Student: The target is a helix-turn-helix domain-containing protein from Phascolarctobacterium.

Target: MRLAEYVYNYRKEHGLSMQAFGDMCGLSRAYISILEKGINPTTGKPFVPAIETLKKIADATNSDIDTLLKIIDGTEHVKLNVTPTLSPTAEPLTHHELQHIKKYRQLDADGRERVDAMLDIEFAQIQRKNDDAQKEEVSCVG

Starting antibody Fv, numbered sequentially along each chain: VH: QITLKESGPTLVKPTQTLTLTCTFSGFSLATSDDGASWIRQPPGKALEWLASIQSEDEKEYNPSLKSRLTVTKDTSKNQVVLTMTNMDPVDTATYYCARLEDDNLRYWGQGTLVTVSS VL: DIQMTQSPSSLSTSVGDRVTITCRASQDIYYYFAWYQQKPGKAPKLLIYDATHLQSGVASRFSGSGSGTDFTFTISSLQPEDVATYFCQQRYLLPSTFGQGTKLEIK

A model of the two together, with the target as the first chain:
């Protein structure tokens, strides 16, 4: 479920205007409007919520950040704590992908080299399988 | 009852500035969270959104017309004002104001025809 | 700008008939979509907001369906007072844009 859908559904279920919901979250009406669209309506750029925003929304909806992240996991991206190198037109990272990047950054040079080698091997196998049907995750069971 | 009424000149010469006023009756802009939008309709053509205002800090303009448009809200007069510079005959249209409620155009004024001609 | 394409451009049918009008957006606009009725010499009247929600005070014979790019407006049983032009609107991206309209007449 998208964060935009979560917020819209909650507001409509509880008969809340954007202003009323914004007041509950400590966010402006304008911010709620953009958040519900998931996109800046002027620029057409994806809106990527900060983790603090997710916490405010979770608190306002009688939930917590971990529960909210599970609901929106795989469909929503969270701001990275680094300068992004991704294209603005690329799909933003999922929560799962962010956790993967965080682990990668903590590796030493040898560890990164080994992970890169494994990724290249698995990616080459997926390229062959794309003609035949299956994509596999990076092999790290949690 | 809540009503909106557009007022201003009905005939404007090319290059002049158009000023239209939307007057609200039946509620107070000072105590409402609601905004307003300006929309125009050239004769026989589709509606075209021009500008919206929620507050003096929350305004939106049609990007193709942004350099020519200013929208303001005067809560003491219960009015929203649109200014459009450098009028041209292609700007001939019926101009509507509408009340924004939760980003929807719920109530519309009757409209005012503005003709731009020498 | 997001183009809104209505179909048909005009429609003539009988009192009591089911009427269907469609609108297609040139890109995904989710549910940021509305239907309006405009009678000659009058301002548009909001009928359906957020693609599927009936505006307060609007007759229950009117309905809207769809999301994303394809939207449908339905009158379950046409009445004489429904003769009008019907417009769709997106409010997802600036500028907000409208369809060219569908003129509905009675045979």
């Amino acid at each position: 479920m998208r964060l935009a859908e979560y917020v819209y559904n909650y507001r409509k279920e509880h008969g809340l205007s954007m202003q009323a919901f914004g007041d509950m979250c400590g966010l402006s009406r304008a911010y709620i409007s953009i958040l519900e669209k998931g996109i800046n309506p002027t620029t057409g750029k994806p809106f990527v919520p900060a983790i603090e925003t997710l916490k405010k929304i979770a608190d306002a909806t009688n939930s917590d950040i971990d529960t909210l992240l599970k609901i929106i996991d795989g469909t929503e991206h969270v701001k990275l704590n680094v300068t992004p190198t991704l294209s603005p037109t690329a799909e933003p990272l999922t929560h799962h992908e962010l956790q993967h990047i965080k682990k990668y950054r903590q590796l030493d040079a040898d560890g990164r080299e080994r992970v890169d080698a494994m990724l290249d091997i698995e990616f080459a196998q997926i390229q062959r399988k794309n003609d035949d049907a299956q994509k596999e995750e990076v092999s790290c069971v949690g | 009852q809540i009503t909106l009424k557009e007022s201003g000149p009905t005939l404007v010469k090319p290059t002049q500035t158009l000023t239209l006023t939307c007057t609200f009756s039946g509620f107070s802009l000072a105590t409402s969270d609601d905004g307003a939008s300006w929309i125009r309709q050239p004769p026989g053509k589709a509606l075209e959104w021009l500008a919206s205002i929620q507050s003096e800090d929350e305004k939106e303009y049609n990007p193709s017309l942004k350099s020519r448009l200013t929208v303001t809200k005067d809560t003491s007069k219960n009015q929203v004002v649109l200014t459009m510079t450098n009028m041209d005959p292609v700007d001939t249209a019926t101009y509507y104001c509408a009340r924004l409620e939760d980003d929807n155009l719920r109530y519309w004024g009757q409209g005012t025809l503005v003709t731009v001609s020498s | 700008d997001i183009q809104m394409t209505q179909s048909p451009s005009s429609l003539s049918t009988s009192v009591g008939d089911r009427v269907t009008i469609t609108c297609r957006a040139s890109q995904d606009i989710y549910y940021y979509f509305a239907w309006y009725q405009q009678k000659p010499g009058k301002a548009p009247k909001l009928l359906i907001y957020d693609a599927t929600h009936l505006q307060s005070g609007v007759a229950s014979r009117f309905s809207g369906s769809g999301s994303g790019t394809d939207f449908t407006f339905t009158i379950s049983s046409l009445q004489p007072e429904d003769v009008a032009t019907y417009f769709c609107q997106q409010r997802y991206l600036l500028p907000s844009t409208f369809g060219q309209g569908t003129k509905l007449e009675i045979k």

Tutor: The structures and outcomes here are all predictions, with no measured affinities behind them.

Student: What happens with light Y30W and Y92N?

Tutor: The pair ranks worse than the start. Light W30 keeps target R2 and adds A4, but light N92 loses the contact with target I39 and a backbone hydrogen bond to K37. Those losses may matter, though neither mutation is isolated.

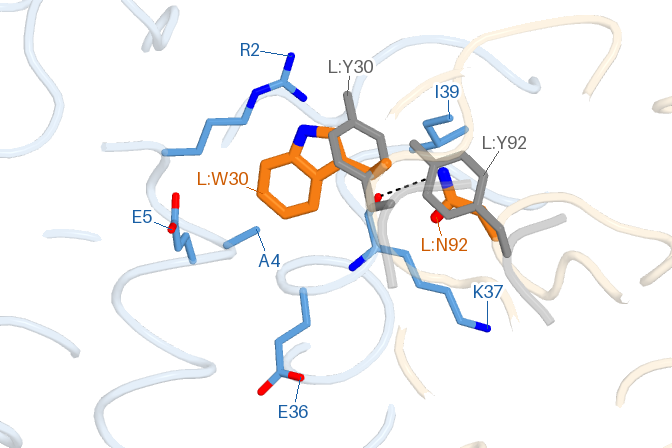
Light Y30W and Y92N near target R2, A4, K37 and I39, with old side chains gray, new ones orange and target residues blue. These views use one predicted model apiece and draw its polar contacts as dashes; some don't hold up in repeat predictions, and the text doesn't count them.

Student: And heavy D103I with light L93I?

Tutor: The calculation strongly disfavors them, and yields no reliable pose. Heavy D103 forms a salt bridge with target R29 and a hydrogen bond to S33. An isoleucine side chain can make neither, which plausibly outweighs reshaping light L93 against target I39 and P41.

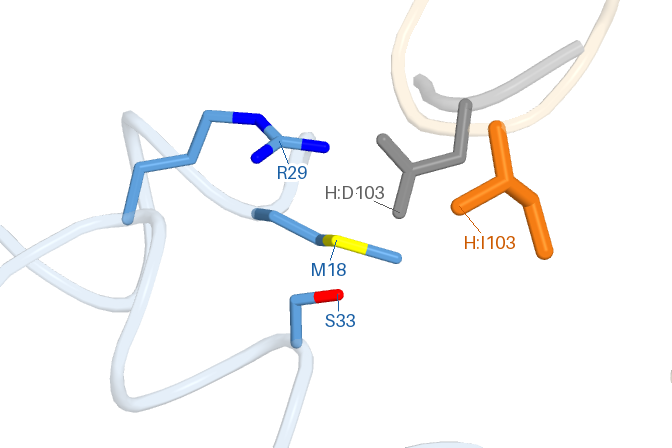
Heavy D103I laid onto the earlier pose, beside target M18, R29 and S33.

Student: What about heavy Q54N?

Tutor: It scores below the start. The glutamine rests against target R29, while the variant with the shorter amide cannot be placed with confidence, so contacts leave the loss unexplained.

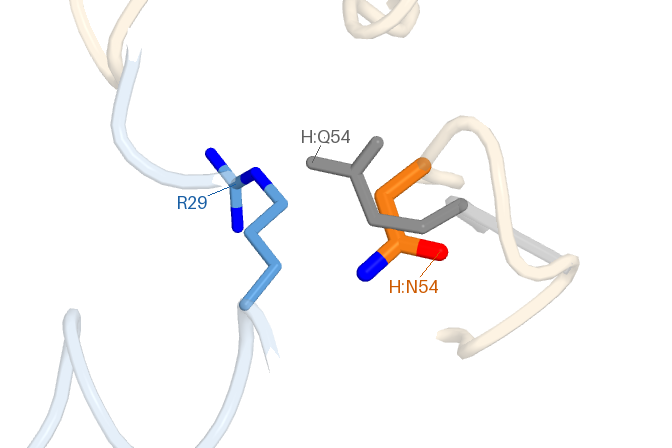
Heavy Q54N beside target R29.

Student: How do light Y30F and L93I fare?

Tutor: They rank about level with the start. Light F30 still meets target R2, suggesting that the hydroxyl is dispensable, and light I93 keeps target I39 while losing P41. This tolerance points to heavy D103I as the likely cause of the earlier large loss.

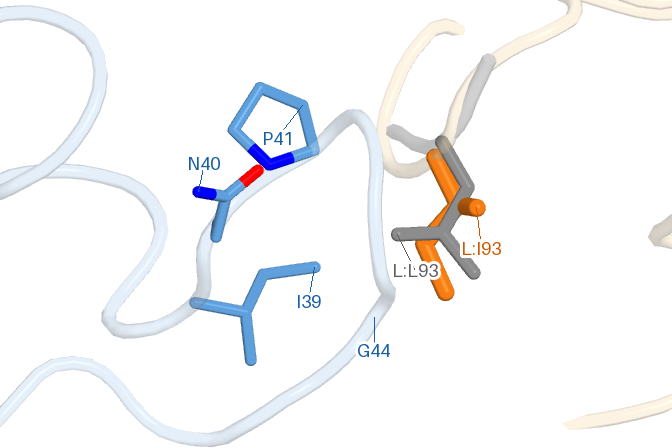
Light L93I near target I39 and P41.

Student: What does light Y31P do?

Tutor: The ranking hardly moves. Proline gives up the tyrosine's packing against target Y8, and light Y32 loses its hydrogen bond to the backbone of target K37. Neither contact seems essential.

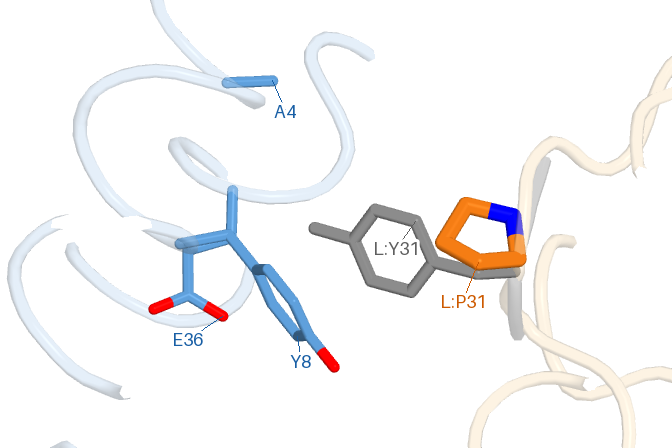
Light Y31P near target A4, Y8 and E36.

Student: And heavy Q54S?

Tutor: It is computed to be roughly neutral. Serine still touches target R29, so a short side chain is acceptable here. Heavy S55 and E56 gain hydrogen bonds to target Q19, perhaps offsetting the lost bonds from heavy D102 to target K12 and from light Y92 to target K37.

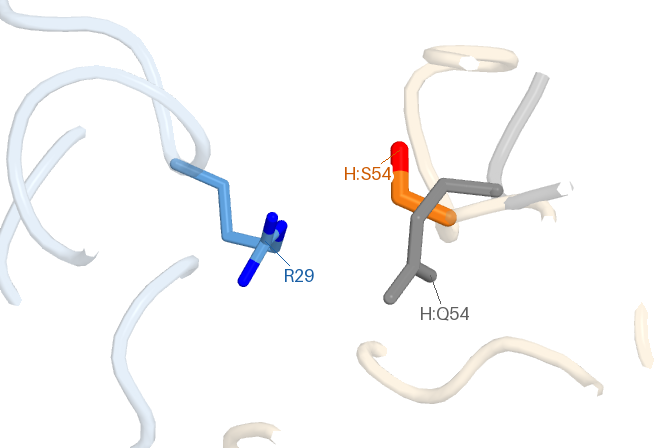
Heavy Q54S next to target R29.

Student: What comes of light D50F?

Tutor: A predicted loss, so the start remains the current lead. The aspartate hydrogen-bonds to target Y8, whereas phenylalanine finds no lasting partner. Light Y92 also loses its backbone bond to target K37. A nonpolar ring apparently cannot replace this hydrogen-bond acceptor.

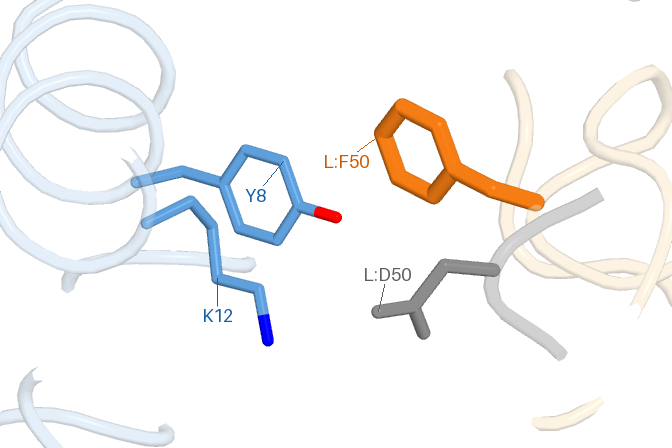
Light D50F near target Y8 and K12.

Student: How about heavy E58I with light Y31R?

Tutor: This variant is favored by the calculation and becomes the current lead. Heavy I58 gives up the salt bridge to target R29 and only grazes A30, while light R31 keeps the packing against target Y8. Target R29 now hydrogen-bonds with heavy Q54 and touches heavy D34, and the heavy D33 backbone bonds to target Q19, although heavy D102 loses target K12. The rearrangement may help, but neither mutation can be credited alone.

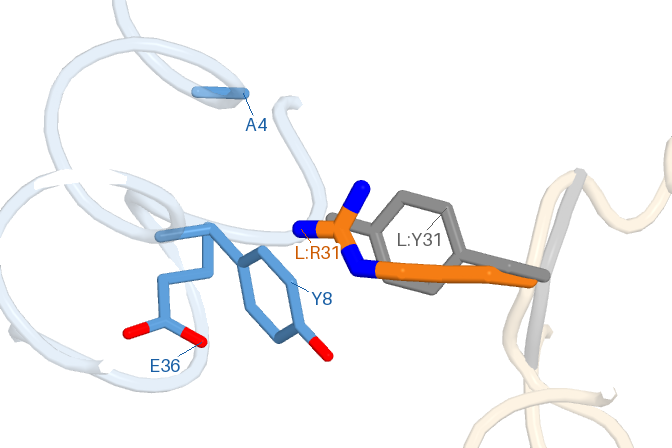
Light Y31R near target Y8 and E36, with the old binder laid onto the new pose.

Student: On that background, what does heavy Q54D do?

Tutor: It scores above the current lead and is carried forward. The hydrogen bond to target R29 becomes a salt bridge with packing, and heavy D33 picks up target S17. The similarly sized asparagine is unfavorable, albeit on the starting background, so the likely benefit is negative charge facing the arginine.

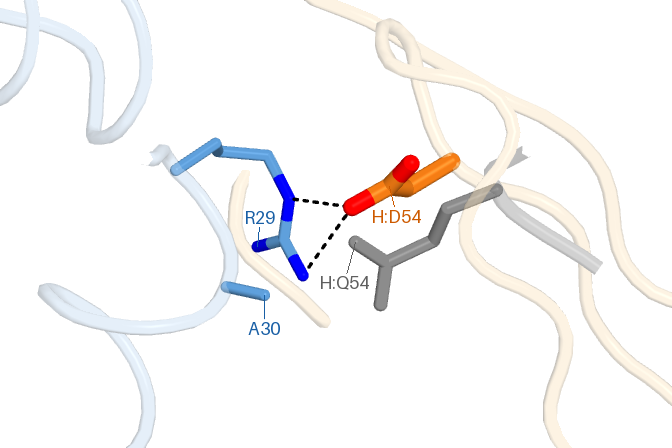
Heavy Q54D beside target R29 and A30.

Student: And heavy S55G with light D50R?

Tutor: They bring a large predicted loss, with no dependable pose. Glycine removes the hydroxyl of heavy S55, a residue that hydrogen-bonds to target Q19. Arginine replaces target Y8's acidic partner with a long, positive side chain. Either or both could be responsible.

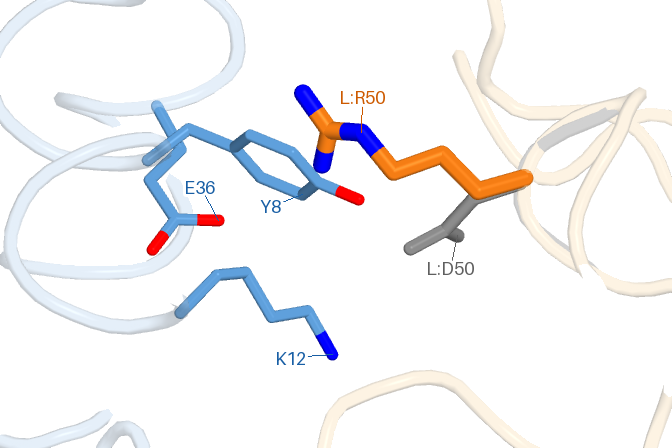
Light D50R laid onto the earlier pose, near target Y8, K12 and E36.

Student: What about light Y92D?

Tutor: It ranks far worse. An acid might seem a natural partner for target K37, yet the aspartate loses both the packing and the backbone hydrogen bond there, retaining only I39. Light Y30 also trades target R2 for a hydrogen bond to E5. An unpaired charge beside hydrophobic I39 may be costly.

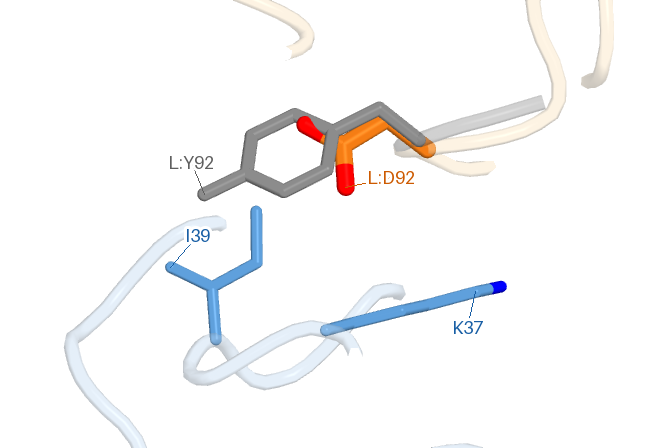
Light Y92D beside target K37 and I39.

Student: How do heavy E56K and light L93Y compare with the current lead?

Tutor: They score about the same and are not kept. Heavy K56 still touches target Q19 but loses hydrogen bonds to it and to the R29 backbone; relief of repulsion from target D23 may compensate. Light Y93 holds target I39 and exchanges P41 for G44, while light D50 loses its bond to target Y8.

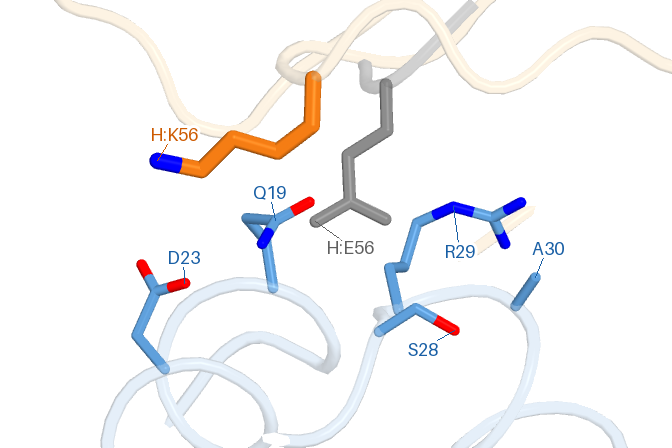
Heavy E56K near target Q19, D23, S28 and R29.

Student: And heavy D54W?

Tutor: It is computed to be unfavorable. Tryptophan lies against target M18 and R29 but cannot form the salt bridge. The pose shifts, and heavy S55 and E56 lose target Q19. New contacts, including a bridge from heavy E56 to target R29, apparently fail to compensate.

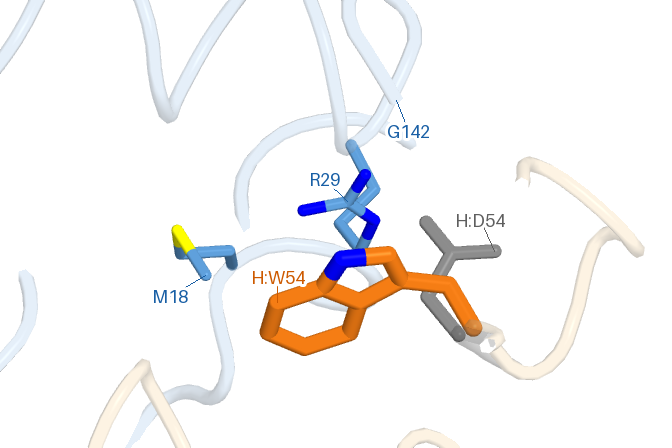
Heavy D54W near target M18 and R29, with the old binder laid onto the new pose.

Student: What does light Y92Q give?

Tutor: Essentially a tie, so tyrosine stays. Like aspartate, glutamine keeps target I39 and loses K37, so that loss alone cannot explain the aspartate's result. Charge or side-chain length is the likelier distinction.

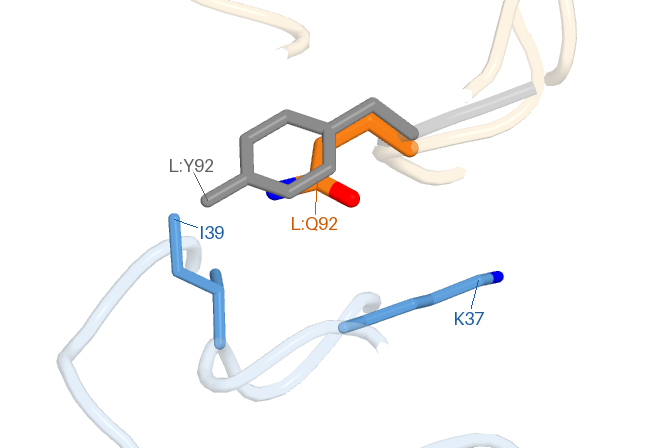
Light Y92Q next to target K37 and I39.

Student: And light Y32H?

Tutor: A predicted gain, and it becomes the current lead. Like tyrosine, the smaller histidine hydrogen-bonds to the backbone of target E36 and rests against K37. Light R91 no longer sits close to the like charge of target K37, which may help, but light R31 now approaches target R2. The contacts offer no clear explanation.

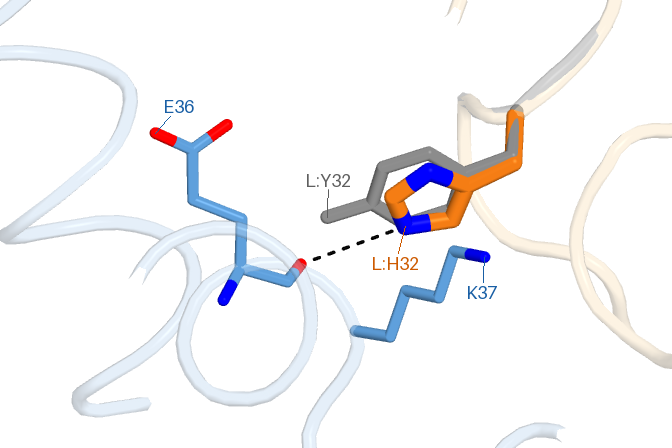
Light Y32H beside target E36 and K37, with the old binder laid onto the new pose.

Student: Which design ranks best overall?

Tutor: This one, carrying heavy Q54D and E58I with light Y31R and Y32H. It scores far above the start, and its interface is confidently predicted.

Final design: VH: QITLKESGPTLVKPTQTLTLTCTFSGFSLATSDDGASWIRQPPGKALEWLASIDSEDIKEYNPSLKSRLTVTKDTSKNQVVLTMTNMDPVDTATYYCARLEDDNLRYWGQGTLVTVSS VL: DIQMTQSPSSLSTSVGDRVTITCRASQDIYRHFAWYQQKPGKAPKLLIYDATHLQSGVASRFSGSGSGTDFTFTISSLQPEDVATYFCQQRYLLPSTFGQGTKLEIK

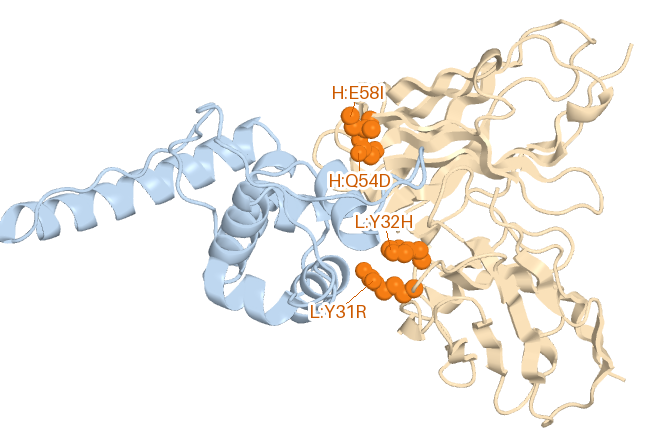
The final complex, with the target pale blue, the binder pale orange and side chains that differ from the start as orange spheres.

Student: So what does this target want from a binder?

Tutor: The predictions favor aspartates at heavy 54 and 103, both pairing with target R29. Polar heavy S55 and E56 engage target Q19. Heavy D102 and D33 bridge to target R11 and K102 respectively, though no mutation tests them.

On the light chain, they favor aspartate at 50 facing target Y8, histidine at 32 against target E36 and K37, and neutral tyrosine or glutamine at 92 beside target I39. Heavy I58 and light R31 are supported only as a pair, while light 30, 31 and 93 tolerate some variation.

They argue against hydrophobic replacements for the acids at heavy 54, heavy 103 and light 50, against asparagine at heavy 54, against combining heavy S55G with light D50R, and against aspartate at light 92.